# Shaping a nanobody around a loop of the Reyvirus head-to-tail stopper

A leucine stands out on the Reyvirus head-to-tail stopper, following a threonine and a valine in a short loop between two strands. The starting nanobody covers this loop, a nearby tyrosine and a second loop that follows a helix.

Target: MADGFAFPYMVQTYSTVLDSWYDGSTWQDIRDASVALRDTARRTAANTEKRIVYRVPGSTEYGRDSRESLHIVWQGKRVPDWLGQSVASN

Starting binder: QVQLAESGGGLVQAGGSLRLSCAASGRLADSDAVGWFRQAPGKERDFVAGIVPFGTQTYYADSVKGRFTITRDNYKNTLYLQMDSLKPEDTAVYYCKGAEEDSSTGDTTDVWGQGTLVTVSS

The predicted pose of the binder on its target:
């Protein structure tokens, strides 16, 4: 119903060097974002914090700044096997 | 252990340029960003520029955007900072920072260089 980003899911990785999260790829659905997160995990140290966020567009009222907000879908060090999985057929 | 050594600092006139290098004695971890920080006399160490481990995404402090360029040469295991249009307020000790990975634990540890002095005269 409300408009949003075409690719609202985003992979992020925490850098202790930058003392900040940095942006990775964006995706249309959680399944693809989870594949990308697992690719990121293979390239980073095992205990590196990583996450998928859902980007919610900001609103502009009274002509003020729009501010994007991030909703944490999953965050952790080890990506669980269930993340991004479809419900298996019975 | 990884050790970092900065070089390329010196005295330069305002408007001039310098290129800083940061050489690692071992291989920096590909698992984290690398970056430059600076500390002016009487101030805290501030972020200058960083480069992410995969791809070419770079980050800059607002005060240096458009004037400084960070690059990374993985073959030489070296991080660079090209500093153009230097101003007196850029005077500081410049430090590089990276990470060392411990594959047995999966942790990373931040590693700092000892610093190189840049003095920009008016």
């Amino acid at each position: 119903m409300a408009d949003g980003f075409a690719f609202p899911y985003m992979v992020q990785t925490y850098s202790t060097v930058l003392d900040s999260w940095y942006d990775g790829s964006t995706w249309q659905d959680i399944r693809d974002a989870s594949v990308a997160l697992r690719d990121t995990a293979r390239r980073t140290a095992a205990n590196t914090e990583k996450r998928i966020v859902y980007r919610v567009p900001g609103s502009t009222e009274y002509g003020r700044d729009s501010r994007e907000s991030l909703h944490i879908v999953w965050q952790g060090k080890r990506v669980p096997d269930w993340l991004g999985q479809s419900v298996a057929s019975n | 252990q990884v050790q970092l050594a900065e070089s390329g600092g010196g005295l330069v006139q305002a408007g001039g340029s310098l290129r800083l290098s940061c050489a690692a004695s071992g291989r920096l971890a590909d698992s984290d960003a690398v970056g430059w920080f600076r500390q002016a006399p009487g101030k805290e160490r501030d972020f200058v520029a960083g480069i992410v481990p995969f791809g070419t995404q770079t980050y800059y402090a607002d005060s240096v955007k458009g004037r400084f360029t960070i690059t990374r040469d993985n073959y030489k295991n070296t991080l660079y900072l090209q500093m153009d249009s230097l101003k007196p307020e850029d005077t500081a000790v410049y430090y590089c920072k990276g990470a060392e990975e411990d594959s047995s634990t999966g942790d990373t540890t931040d590693v700092w260089g000892q610093g190189t002095l840049v003095t920009v005269s008016s």

All structures here are computed, and the binding verdicts come from assessing those predicted interfaces, with nothing measured. Numbering is sequential along each chain, with no antibody scheme. Each step makes its swaps in the reference, the best binder so far.

## CDR1 and its neighbours

The first step is D32E/T108N. In CDR1, D32 hydrogen-bonds to target S15 and T16 and touches V17, while T108 in CDR3 grazes target T16 and A45. Relative to the reference, the pair strengthens the predicted association and is kept. E32 retains the bond to target S15 and reaches the backbone of T16 and V17. N108 rests on target A45, and its backbone bonds to N47. Glutamate's extra reach may suit the loop, but CDR3 contacts also shift, so the credit cannot be divided.

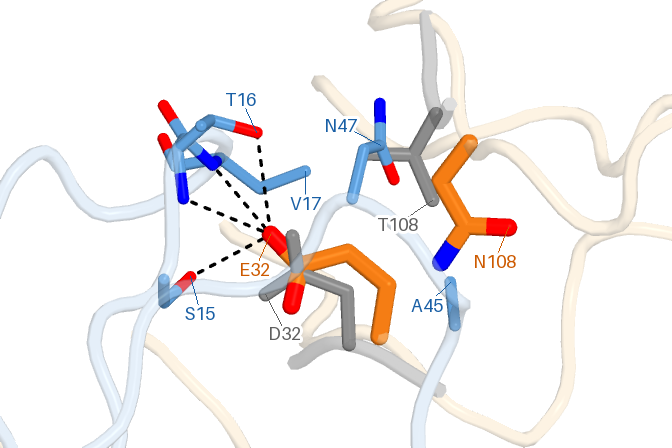
D32E/T108N beside target S15, T16, V17, A45 and N47, with old side chains gray, new ones orange and target residues blue. Dashes in these pictures mark polar contacts in a single prediction; the text counts only contacts that most of the models share.

Next, E32N/P53D changes that glutamate and a CDR2 proline lying against target Y22. This variant's predicted binding is judged far worse. N32 makes no steady contact and D53 only brushes the tyrosine. A shorter, neutral amide probably cannot replace glutamate's bonds, and aspartate is a poor substitute for proline's nonpolar ring.

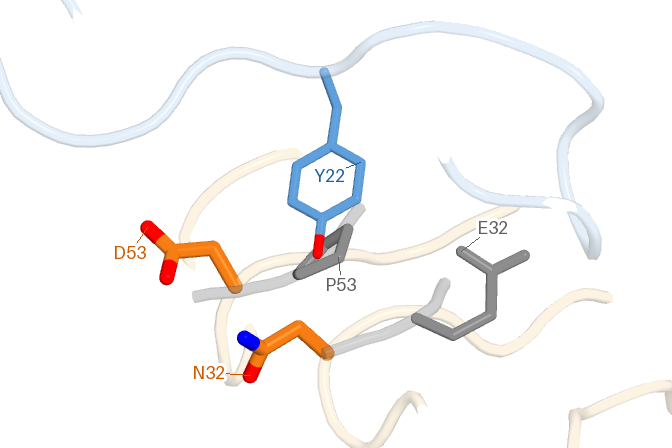
E32N/P53D with target Y22, the old binder laid onto the new pose.

A33L/V52F enlarges two nonpolar residues: A33 sits on target V17 and L18, and V52 on target Y22. If the binder takes on both, its engagement will likely be severely impaired. No reliable bound arrangement emerges, so there are no contacts to read. Crowding by the leucine is one possibility.

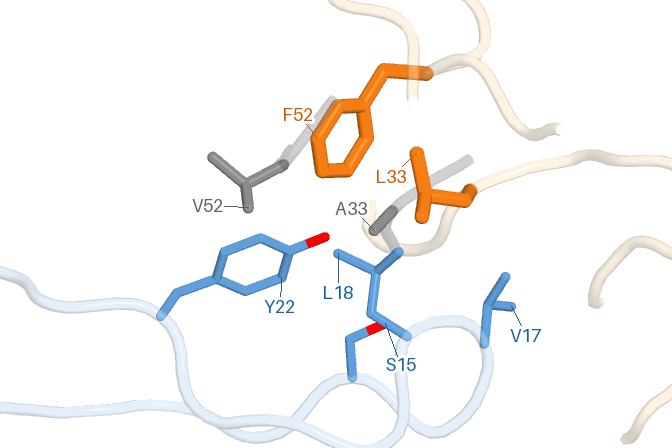
A33L/V52F with target S15, V17, L18 and Y22.

In E32G/T105Y, the glutamate bonded to target S15–V17 changes along with a CDR3 threonine that skims target A46. The expected effect is a sharp reduction in binding. Again the model cannot place the binder convincingly. Glycine has no side chain to make E32's bonds, a plausible cause, though the tyrosine may contribute.

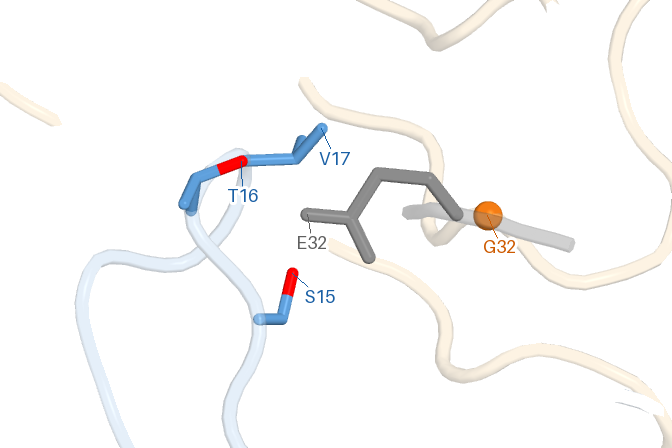
E32G with target S15, T16 and V17.

## The flanks around target Y22 and A45

S31D/V52Y alters both flanks, where S31 touches target T44 and V52 touches target Y22. The prediction is an improvement, and both swaps enter the reference. D31 stays on target T44 and adds a hydrogen bond to the A45 backbone. Y52 spreads across target S15, L18 and Y22 and bonds to S20, although binder Y59 loses touch with Y22. Tyrosine seems suited to this mixed surface, offering a ring for packing and a hydroxyl for the serine. Either swap could carry the gain.

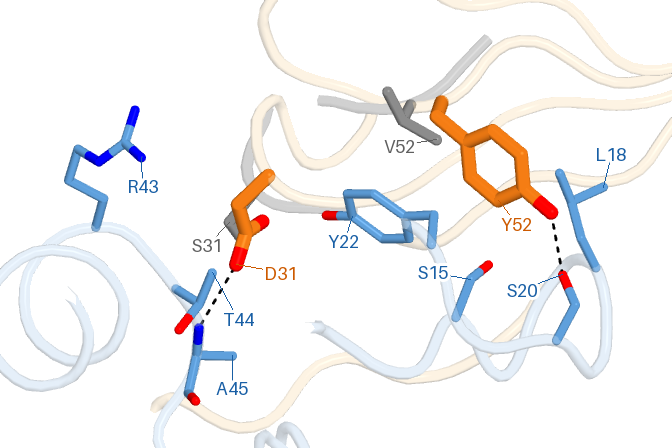
S31D/V52Y with target S15, L18, S20, Y22, R43, T44 and A45.

D31E/N108W changes two residues beside target A45: D31 bonds to its backbone and N108 leans on it. With these swaps, the binder is predicted to hold the target much less firmly. E31 moves to target R43, giving up T44 and the backbone bond, while W108 merely repeats asparagine's contacts. Aspartate's length may matter as much as its charge, and the indole's bulk could also be costly.

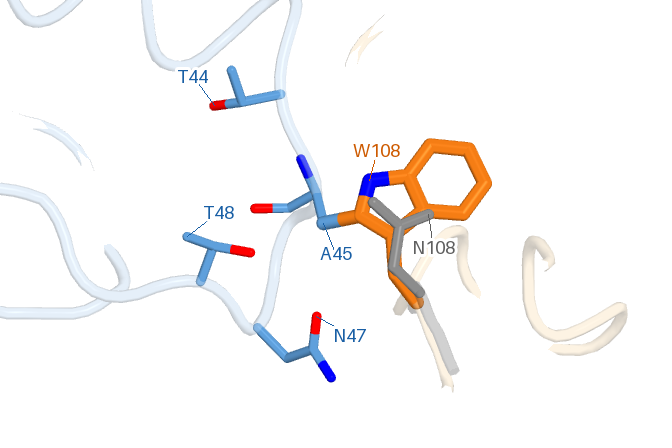
N108W with target T44, A45, N47 and T48.

## CDR3 and the two target loops

A99I/D107Q lies within CDR3, where A99 just reaches target V17 and D107 rests on target N47. Relative to the reference, it greatly weakens the predicted association. The binder's placement becomes uncertain, so contacts offer no explanation. A branched isoleucine may not fit where alanine does.

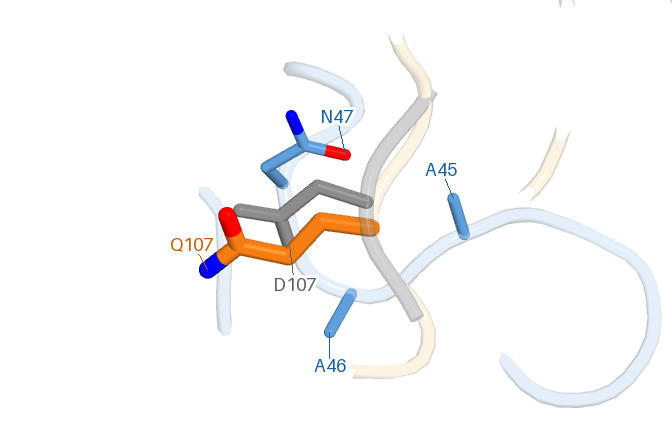
D107Q with target A45, A46 and N47.

D31Q/K97I replaces the aspartate bonded to target A45 and a lysine that lies along target V17, bonding to the T16 and V17 backbone. The variant's binding is computed to be far worse. Q31 still touches target T44 and I97 still touches V17, but their hydrogen bonds are gone. Binder F37 also leaves target L18, and binder F54 leaves R43. Isoleucine can mimic lysine's hydrocarbon stem but cannot donate a side-chain bond to a carbonyl, which may explain part of the drop.

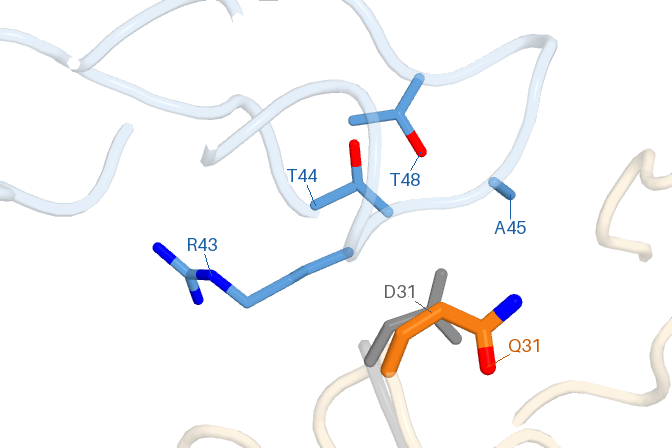
D31Q with target R43, T44, A45 and T48.

Then comes Q57E/D110Y. In CDR2, Q57 bonds to the backbone of target D23, while D110 bonds to target T16 and touches T16 and V17. With both swaps, engagement will likely be impaired. Y110 keeps aspartate's contacts, but E57 has no lasting partner and binder K97 loses its bond to target V17. Glutamate lacks glutamine's donor group and brings negative charge toward target D23, so it is a reasonable suspect.

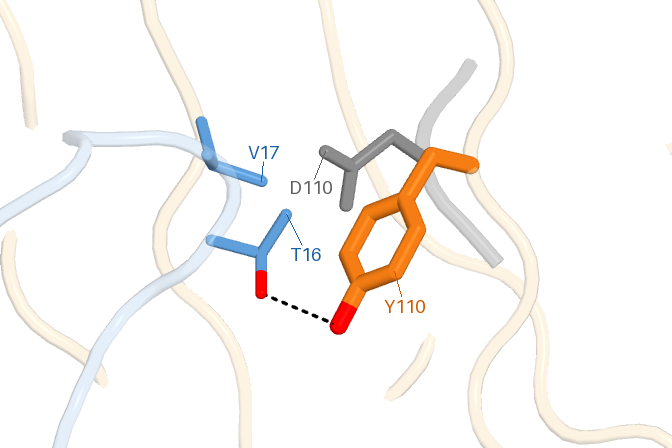
D110Y with target T16 and V17.

E101R/D110H replaces two CDR3 acids: E101, which has no steady contact, and D110 on target T16 and V17. The predicted effect is to improve binding, and this becomes the reference. R101 settles against target A45. H110 keeps the old contacts and adds a bond to the T16 backbone, which may reflect histidine's ability to donate as well as accept. Binder E32 also gains a bond to target T16, while N108 loses its bond to target N47. Neither swap is tested alone.

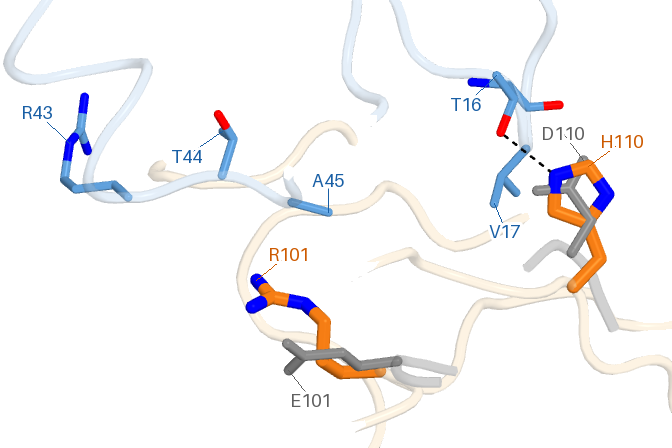
E101R/D110H with target T16, V17, R43, T44 and A45.

## Around target V17 and L18

E32G/G98L removes the side chain bonded to target S15 and T16 and adds one at G98, which lightly touches target V17. The prediction is a major setback, with no trustworthy bound structure. Both E32G variants behave this way, which points toward the glutamate, although leucine could also crowd the base of CDR3.

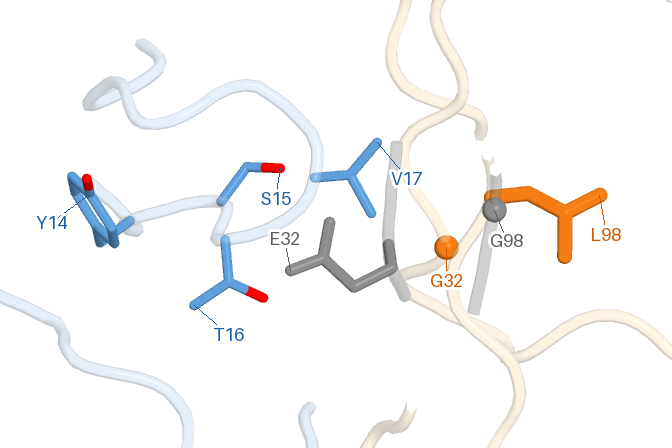
E32G/G98L with target Y14, S15, T16 and V17.

I51H/P53Y changes the residues on either side of binder Y52. I51 grazes target L18 and P53 sits against target Y22. With this pair, the modelled binder holds the target less firmly. Neither new ring makes steady contact, Y52 loses its bond to target S20, and binder A33 and F37 slip off target V17 and L18, respectively. The original residues may help by holding CDR2 in shape.

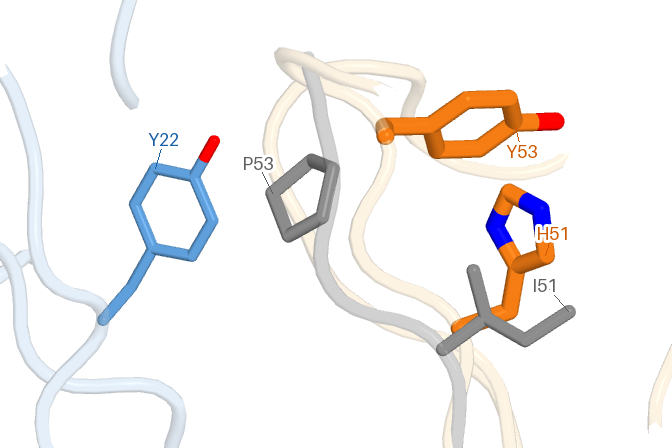
I51H/P53Y with target Y22.

## The rim along target T16 and A45

E32D/N108Y shortens the acid bonded to target S15 and T16 and puts a ring in place of N108, which touches target A45. Relative to the reference, it weakens the predicted association considerably. Yet D32 keeps the same kinds of contact, and Y108 even bonds to the target's A45 backbone. Meanwhile binder D31 loses its bond to that backbone, and binder A33 leaves target V17. The shorter acid or the larger ring may displace CDR1, but the contacts hardly explain so large a drop.

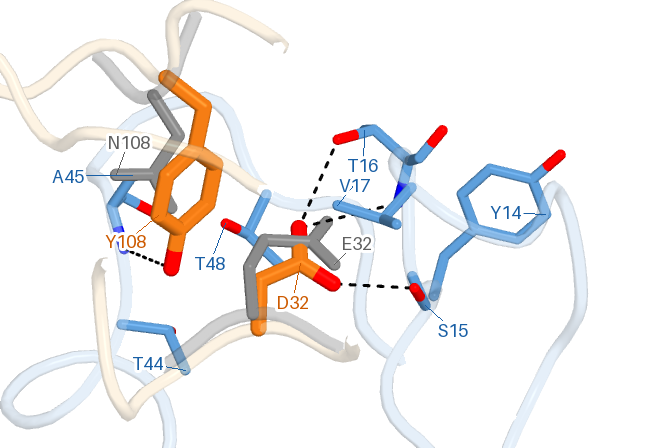
E32D/N108Y with target Y14, S15, T16, V17, T44, A45 and T48.

N108L/H110N revisits N108 on target A45 and H110 on target T16 and V17. This variant's predicted binding is judged worse. L108 stays on target A45 and regains the backbone bond to N47, and N110 reproduces histidine's contacts. The losses lie elsewhere: binder E32's bond to target T16 and Q57's to target D23. A subtle change in seating is possible, though the local contacts do not show why.

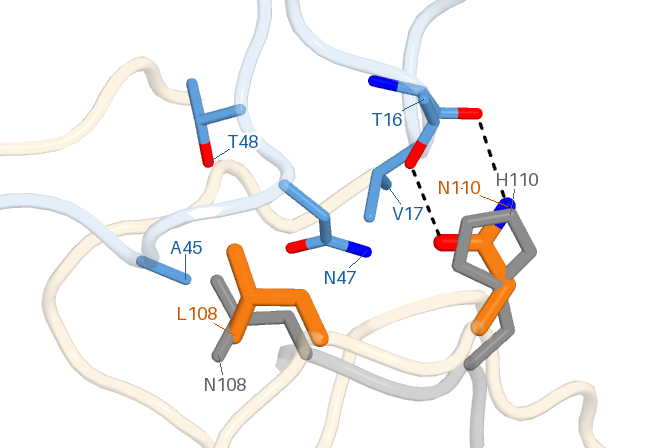
N108L/H110N with target T16, V17, A45, N47 and T48.

## CDR2 and the face beneath it

G50N/I51T puts polar side chains at two positions that only brush target L18. If the binder takes them on, its engagement will likely be impaired. N50 now presses on the leucine and T51 makes no steady contact. Binder F37 loses target L18, Y52 loses its bond to target S20, and F54 leaves target T44. The asparagine may occupy room the leucine needs, or threonine may support CDR2 less well.

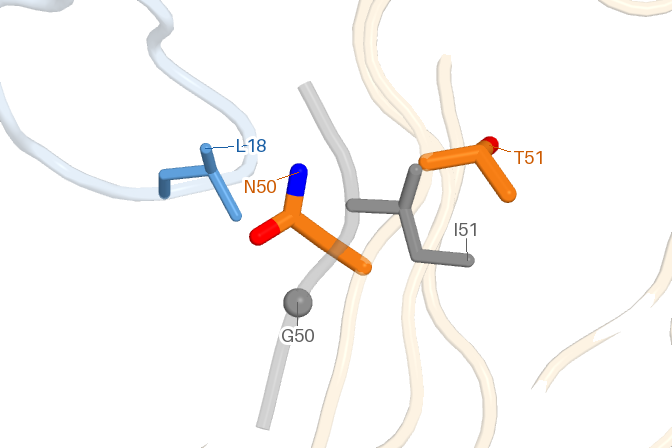
G50N/I51T with target L18.

D31S/F54I concerns the end of the target's helix. D31 touches target T44 and bonds to A45, while F54 lies over target R43 and T44. The pair is expected to reduce binding sharply. S31 keeps target T44 but bonds to the R43 backbone instead, and I54 has no stable contact. A flat aromatic ring probably covers an arginine better than a branched side chain can, and the lost A45 bond may add to the cost.

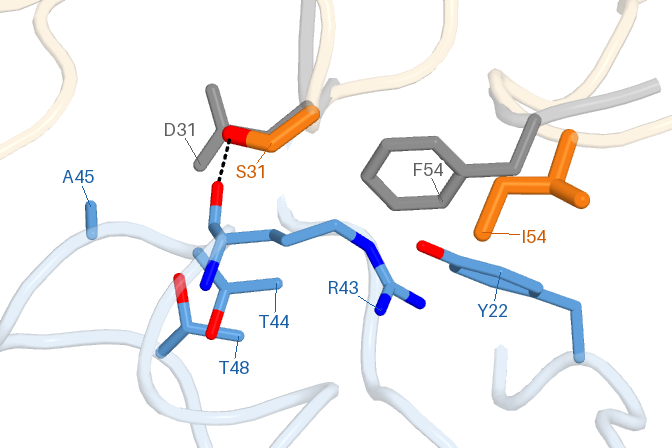
D31S/F54I with target Y22, R43, T44, A45 and T48.

In G35S/P53R, the old glycine is just within reach of target L18 and the proline meets target Y22. The computed result is a large setback. S35 only skims target V17 and L18, and R53 finds no steady partner. The contacts of binder A33 with target V17, F37 with L18 and Y52 with S20 all disappear. That echoes the P53Y variant and suggests proline helps position CDR2, though serine may also intrude near the leucine.

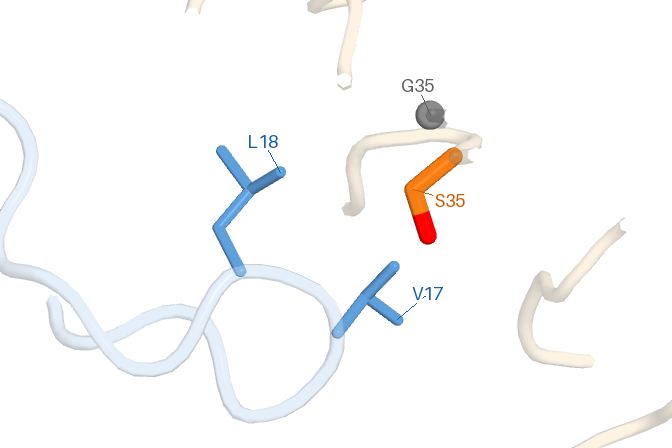
G35S with target V17 and L18.

I51S/Y52S trims I51, at the edge of target L18, and Y52, which spans target S15, L18, S20 and Y22. With both swaps, the binder is predicted to hold the target far less firmly. Neither serine makes lasting contact, and binder E32, A33 and F54 each lose an interaction. Serine retains a hydroxyl but presumably lacks the reach and surface that the tyrosine ring supplies.

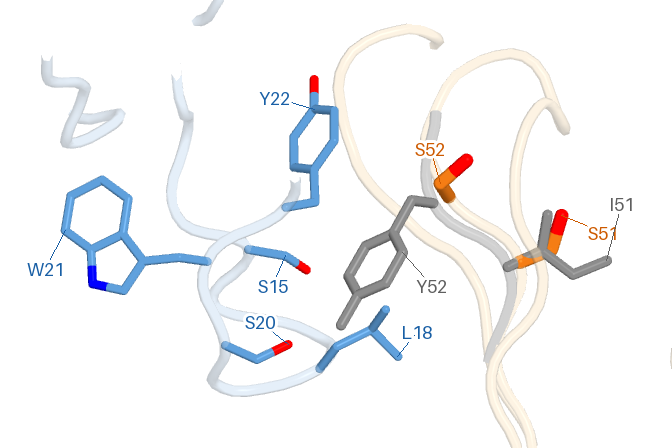
I51S/Y52S with target S15, L18, S20, W21 and Y22.

## What this target wants from a binder

The best design carries S31D/D32E/V52Y/E101R/T108N/D110H. It is predicted to bind far better than the start, with a confidently modelled interface.

Its sequence: QVQLAESGGGLVQAGGSLRLSCAASGRLADDEAVGWFRQAPGKERDFVAGIYPFGTQTYYADSVKGRFTITRDNYKNTLYLQMDSLKPEDTAVYYCKGAERDSSTGDNTHVWGQGTLVTVSS

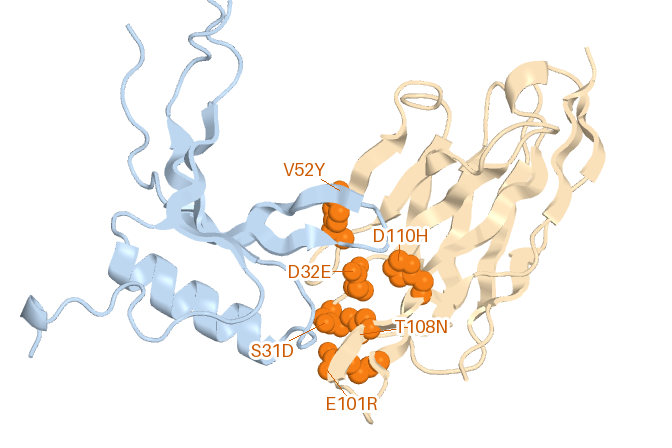
The whole final complex, with the target pale blue, the binder pale orange and side chains that differ from the start as orange spheres.

Because the swaps come in pairs, single-position preferences are inferences. At the target's S15–L18 stretch, the predictions favor hydrogen-bonding side chains around a nonpolar centre. Binder E32, K97 and H110 supply the bonds, several of them to backbone. Binder A33, F37 and F47 cradle target L18, with small residues at 35, 50, 98 and 99 apparently leaving room for the loop.

Toward target S20 and Y22, they favor tyrosine at binder position 52, flanked by I51 and P53, with a neutral amide at 57 for the target's D23 backbone. At target R43–N47, they favor an aromatic ring at binder position 54, a short acid at 31, and R101 and N108 against target A45, with binder G106 and D107 lining the rest of that loop.

The predictions argue against shortening E32, changing D31's length or charge, replacing P53, making K97 nonpolar, putting large rings at 108 or adding bulk around target V17 and L18. A new contact counts for little when the binder's established ones slip to make room for it.